# Substitutions in a nanobody against 30S ribosomal protein S6--L-glutamate ligase

The target was 30S ribosomal protein S6--L-glutamate ligase from Nitrospirota.

Target sequence: MTKKVAVLVRDRQHEALRMAVGLTLADNSVSVFVMDTRLASDKNIEMSVETLGDMNAKIYSNNPENKFTQMATEEIAQALTEYDIVIPY

Starting nanobody, numbered sequentially like the target: EVQLVESGGGLVQPGGSLRLSCAASGFTLSENFTSWVRQAPGKGLEWIGRILLRGNTYYNPSLKSLVTISRDNSKNTLYLQMNSLRAEDTATYYCATDIPVKGPGSGVEYWGQGTTVTVSS

All structures and binding effects described here were predicted by computation, not measured in a laboratory.

## D to S at position 98

The starting design was the first parent, and its D98, in CDR3, only grazed target T69. For binding to the target, serine was predicted to be detrimental. The candidate could not be placed reliably and was dropped. The faint original contact did not explain the loss.

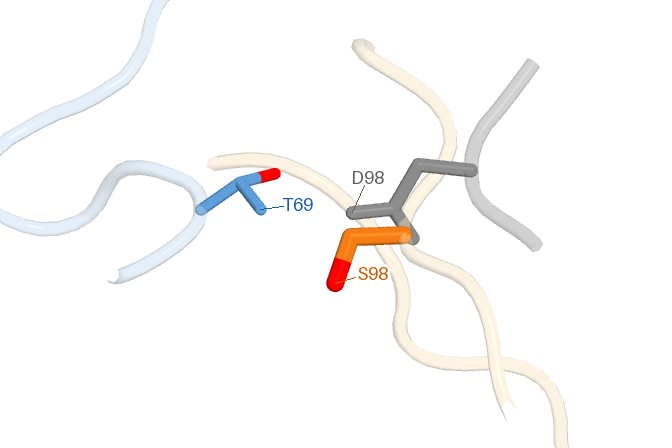
D to S at position 98 near target T69, with the old side chain gray, the new one orange and the target blue. Dashes in these pictures mark polar contacts in a single prediction; a bond that most other predictions lack is treated as absent in the text.

## T to Y at position 57

T57, in CDR2, lightly touched target Q78. In the predictions, tyrosine appeared to be neutral, and the parent stayed. Y57 hydrogen-bonded to Q78 through its backbone, which suggested that the ring itself added little.

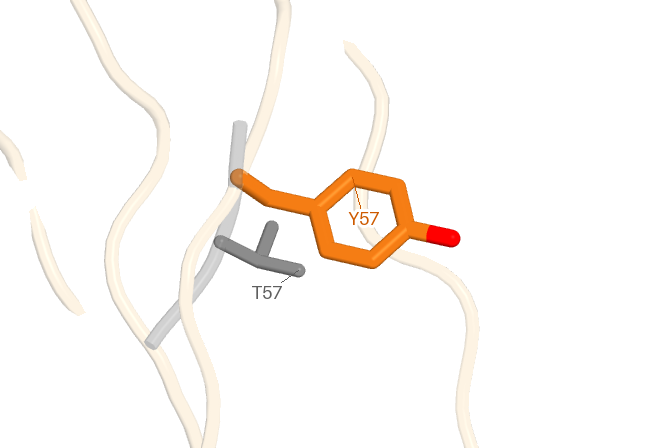
T to Y at position 57.

## L to F at position 52

Binder L52, in CDR2, rested against target Q78, A79 and E82. Adding phenylalanine was expected to make binding tighter, and this candidate became the parent. F52 kept those contacts and reached target E75, while binder R50 gained packing against target M71. The larger, flat ring probably covered this helix better, outweighing a lost hydrogen bond from binder N56 to target E82.

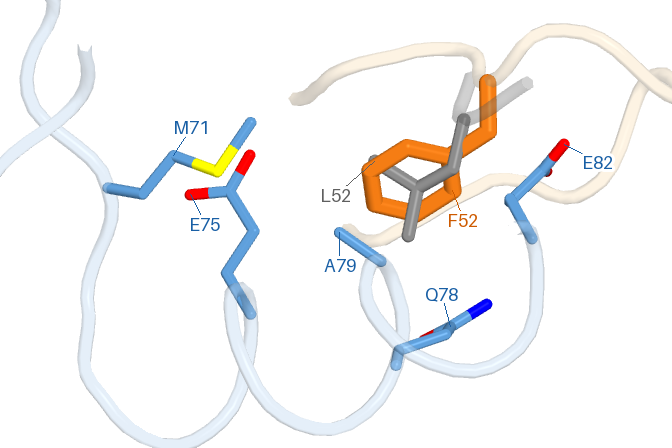
L to F at position 52, with target M71, E75, Q78, A79 and E82.

## F to M at position 33

F33, in CDR1, lay against target Y60, M71 and A79. For predicted binding, methionine was neutral and was not kept. M33 touched target Y60, M71 and Y83, so a flexible hydrophobic chain apparently suited this patch too. Binder N56 gained hydrogen bonds to target E82, while binder D98 lost a salt bridge to target K58.

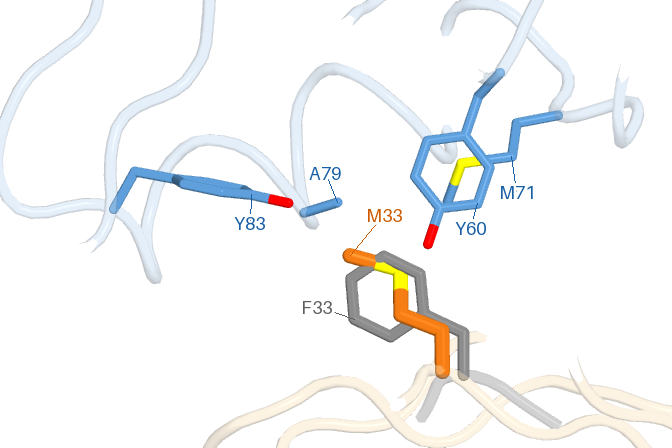
F to M at position 33, with target Y60, M71, A79 and Y83.

## N to A at position 32, Y to R at 58 and D to L at 98

In the parent, N32 hydrogen-bonded to target K58, and Y58 leaned on target E74 and E75. Binder D98 formed a salt bridge with target K58 and a hydrogen bond with target Y60. Together, the substitutions appeared to compromise predicted binding severely and were discarded. No dependable complex emerged. Removing the polar partners of K58 was a plausible cause, though no single substitution could be blamed.

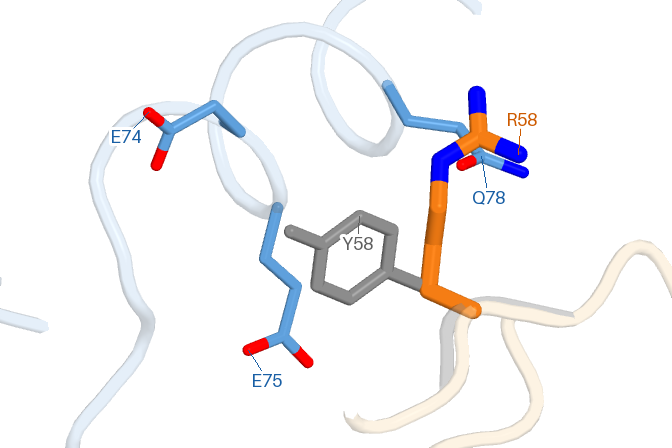
Y to R at position 58, overlaid on the parent's pose, with target E74, E75 and Q78.

## T to V at position 57

The backbone of T57 now hydrogen-bonded to target Q78. Valine was computed to make binding tighter and was carried forward. V57 only brushed Q78, but binder R54 gained a hydrogen bond to the backbone of target T81. The benefit may therefore have come indirectly, through the seating of CDR2.

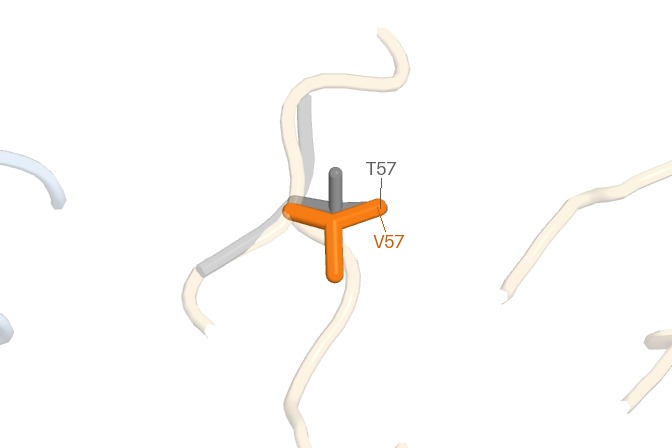
T to V at position 57.

## I to A at position 99 and P to I at 104

Neither CDR3 residue had a lasting target contact. For binding, the pair was predicted to be highly beneficial, giving a new parent. The new residues also lacked stable contacts, but binder S106 gained hydrogen bonds to the backbone of target L52, G53 and A57, while binder P100 left target K58. Removing a bulky side chain and a rigid proline may have let the loop settle differently; their contributions were not separated.

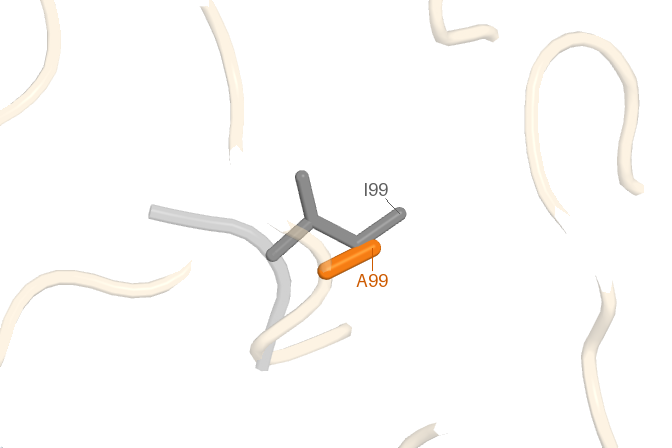
I to A at position 99.

## G to D at position 105

G105, in CDR3, made no persistent contact. Aspartate appeared to be neutral for modelled binding and was not adopted. D105 found no steady partner either, which may explain why its charge was tolerated, although binder S106 lost its bond to target L52.

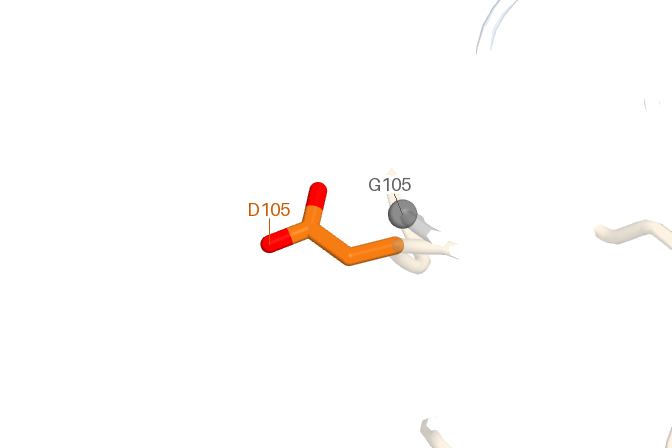
G to D at position 105.

## K to R at position 102 and G to D at 105

Neither K102 nor G105 engaged the target consistently. Adding both substitutions was expected to make binding weaker, so the parent stood. R102 stayed free and D105 skimmed target K67. Binder V101 gained contacts with target A57 and I59, but binder S106 lost its bonds to target L52, G53 and A57, suggesting an unfavorable loop rearrangement.

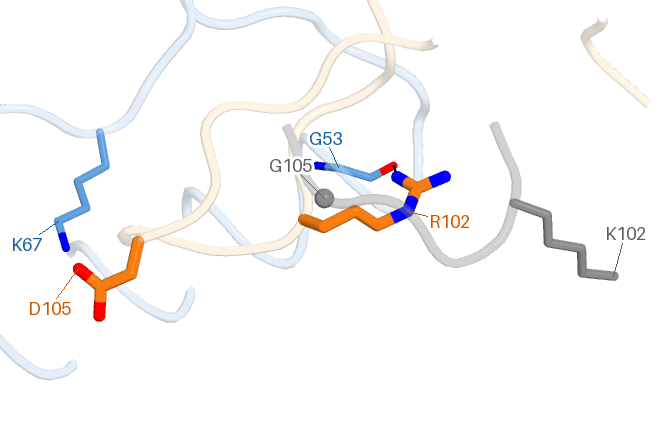
K to R at position 102 and G to D at 105, with the parent overlaid on the candidate's pose beside target G53 and K67.

## G to I at position 107

G107, in CDR3, hydrogen-bonded through its backbone to target T69. For predicted binding, isoleucine was detrimental and was rejected. I107 packed against target K67 and F68, but the T69 bonds disappeared, as did those from binder S106 to the target backbone. The added hydrophobic contact apparently did not repay these losses.

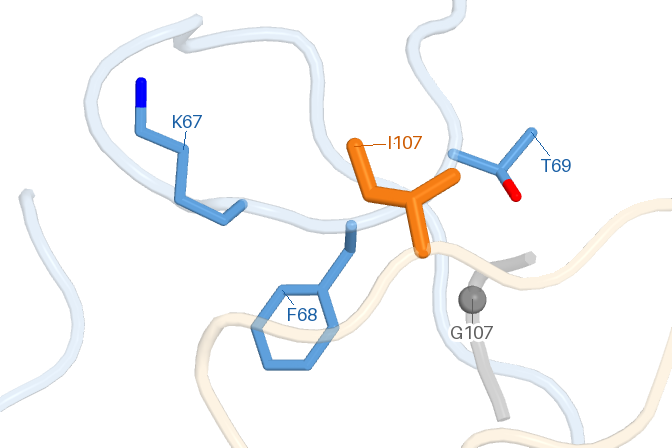
G to I at position 107, with the parent overlaid on the candidate's pose beside target K67, F68 and T69.

## F to A at position 33, V to T at 108 and E to Y at 109

Binder F33 sat among target Y60, M71, A79 and Y83. Binder E109 rested on target T69, which V108 scarcely reached. In the predictions, the combination appeared to compromise binding greatly and was set aside. It yielded no trustworthy placement. Alanine probably left the hydrophobic patch uncovered, but the other substitutions could also have contributed.

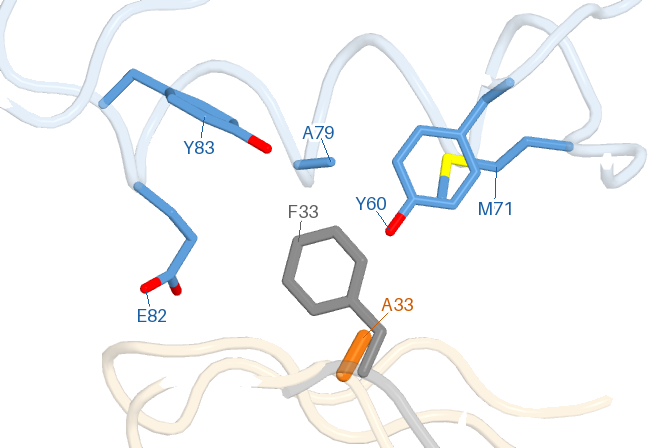
F to A at position 33, with target Y60, M71, A79, E82 and Y83.

## F to L at position 52

Binder F52 contacted target Q78, A79 and E82. Restoring leucine was expected to make binding weaker, so phenylalanine stayed. Leucine touched the same residues, suggesting that the ring's advantage lay in how fully it covered them.

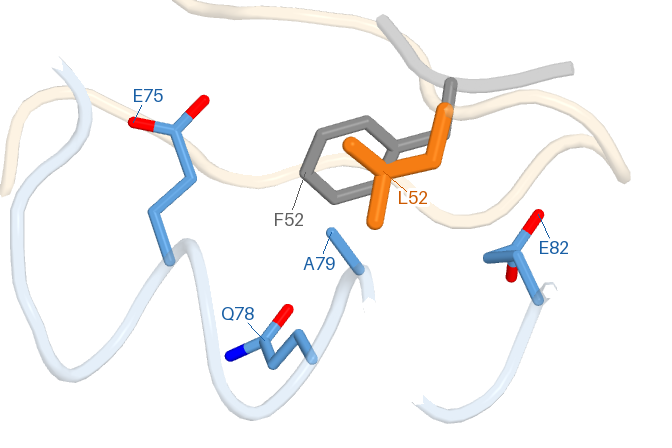
F to L at position 52, with target E75, Q78, A79 and E82.

## K to R at position 102

K102 had no regular partner on the target. For binding, arginine alone was predicted to be strongly detrimental, and the parent was retained. R102 found no partner either, while binder S106 lost its bonds to target L52 and G53 and its packing against I59. This suggested a loop shift, but did not explain the size of the effect.

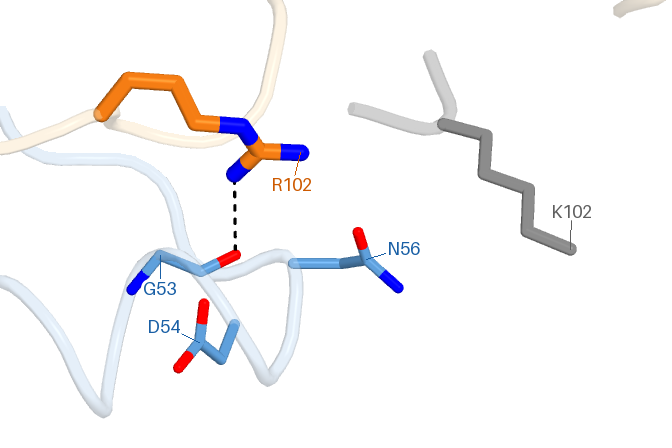
K to R at position 102, with the parent overlaid on the candidate's pose beside target G53, D54 and N56.

## G to R at position 107

The parent's G107 held target T69 through backbone hydrogen bonds. Arginine appeared to compromise computed binding and was not kept. R107 lay against target V49 and I59 instead, and binder S106 lost its bonds to target L52 and G53. Like isoleucine, the long side chain seemed to displace the loop.

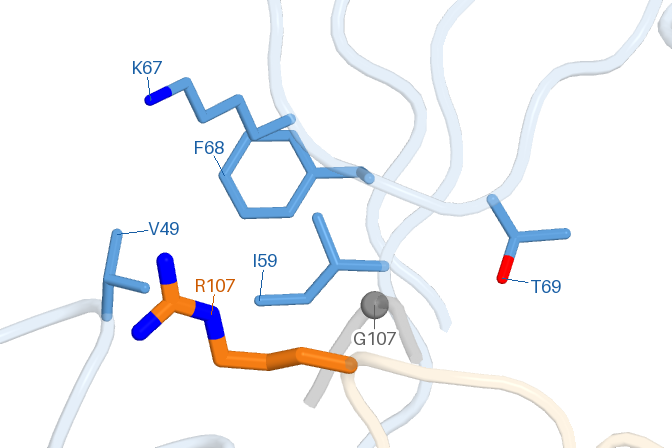
G to R at position 107, with target V49, I59, K67, F68 and T69.

## G to A at position 107

This substitution added just a methyl group where G107 bonded to target T69. It was predicted to make binding weaker, and glycine remained. A107 touched target F68, but the T69 bonds were lost, along with those from binder S106 to target L52 and G53. The loop probably depended on glycine's small size or backbone freedom.

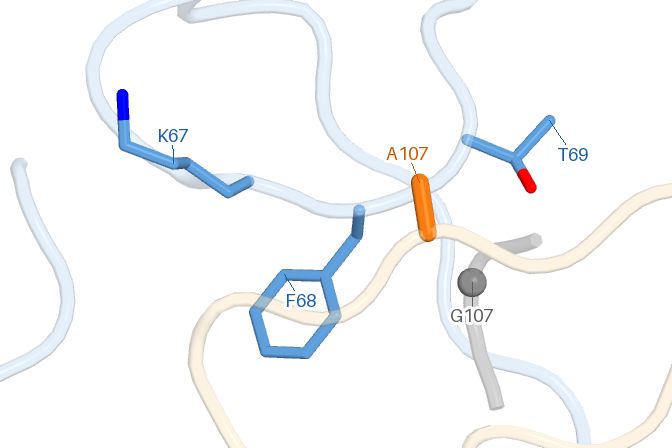
G to A at position 107, with the parent overlaid on the candidate's pose beside target K67, F68 and T69.

## R to N at position 54

R54, in CDR2, formed a salt bridge with target E82 and bonded to the backbone of target T81. For modelled binding, asparagine was detrimental and was dropped. N54 hydrogen-bonded to E82, but the shorter, uncharged side chain lost the salt bridge and the T81 bond. That may have been the cause, although binder S106 also lost its bonds to the target backbone.

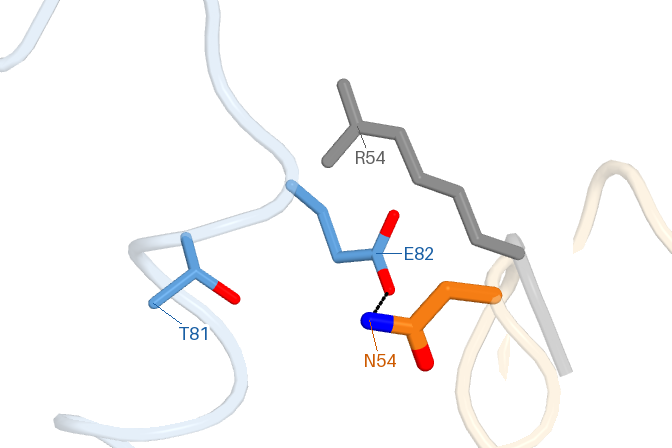
R to N at position 54, with target T81 and E82.

## L to S at position 53, G to H at 55 and K to R at 102

Binder L53 lay against target K4 and E82, while G55 and K102 had no stable contacts. Together, the substitutions appeared to boost predicted binding and were all carried forward. S53 hydrogen-bonded to target E82, and H55 and R102 made no lasting contact. Binder N56 gained hydrogen bonds to target Q78 and T81, whereas binder R54 lost hydrogen bonds to T81 and E82, and binder F33 left target A79. A reorganized polar network around CDR2 may have supplied the gain, but no substitution could be credited individually. The contacts did not explain why R102 was tolerated here.

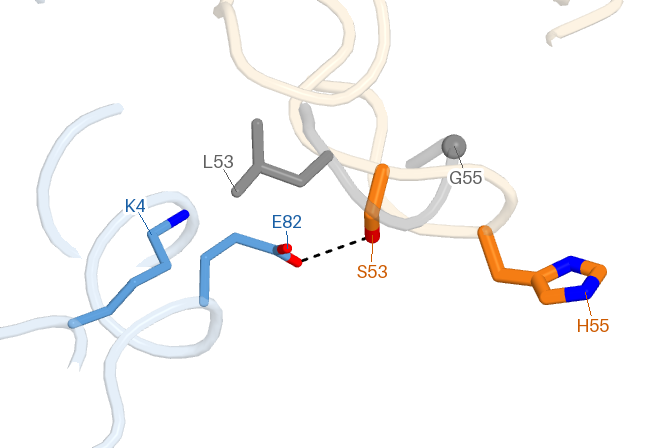
L to S at position 53 and G to H at 55, with target K4 and E82.

## The resulting design and the target's preferences

That candidate was the best overall, with predicted binding far better than at the start. It carried F52, S53, H55, V57, A99, R102 and I104.

Final sequence: EVQLVESGGGLVQPGGSLRLSCAASGFTLSENFTSWVRQAPGKGLEWIGRIFSRHNVYYNPSLKSLVTISRDNSKNTLYLQMNSLRAEDTATYYCATDAPVRGIGSGVEYWGQGTTVTVSS

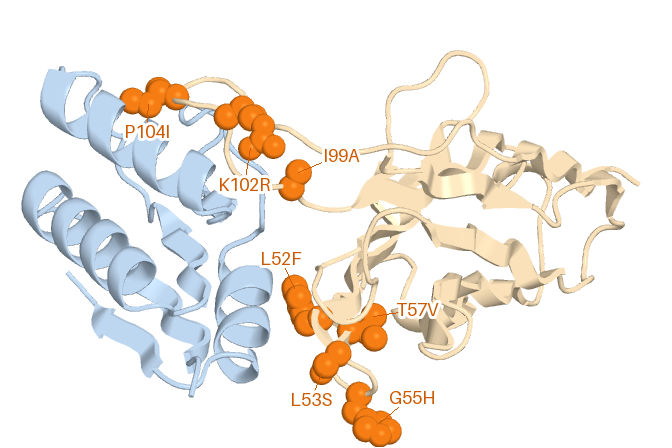
The final complex, with the target pale blue, the binder pale orange and side chains that differ from the start as orange spheres.

The predictions favored a large hydrophobic side chain, phenylalanine or methionine, at binder position 33 against target Y60, M71 and Y83. Along the target helix from E74 to E82, they preferred phenylalanine to leucine at binder position 52, arginine to asparagine at 54, and valine to threonine at 57. Binder W47 and Y58 added aromatic packing, R50 formed a salt bridge with target E75, and binder S53 and N56 supplied hydrogen bonds. Binder N32 and D98 gave target K58 polar and acidic partners.

In CDR3, the predictions favored A99 and I104 as a pair, and glycine at 107. In the final model, binder V101 and I104 laid hydrophobic side chains around target V49, while binder S106 and G107 had switched to backbone bonds with target K67.

The predictions argued against adding a side chain at 107, replacing D98, or introducing R102 without the accompanying changes at 53 and 55. Alanine at 32 or 33 and arginine at 58 also called for caution, though each was tested only in combination.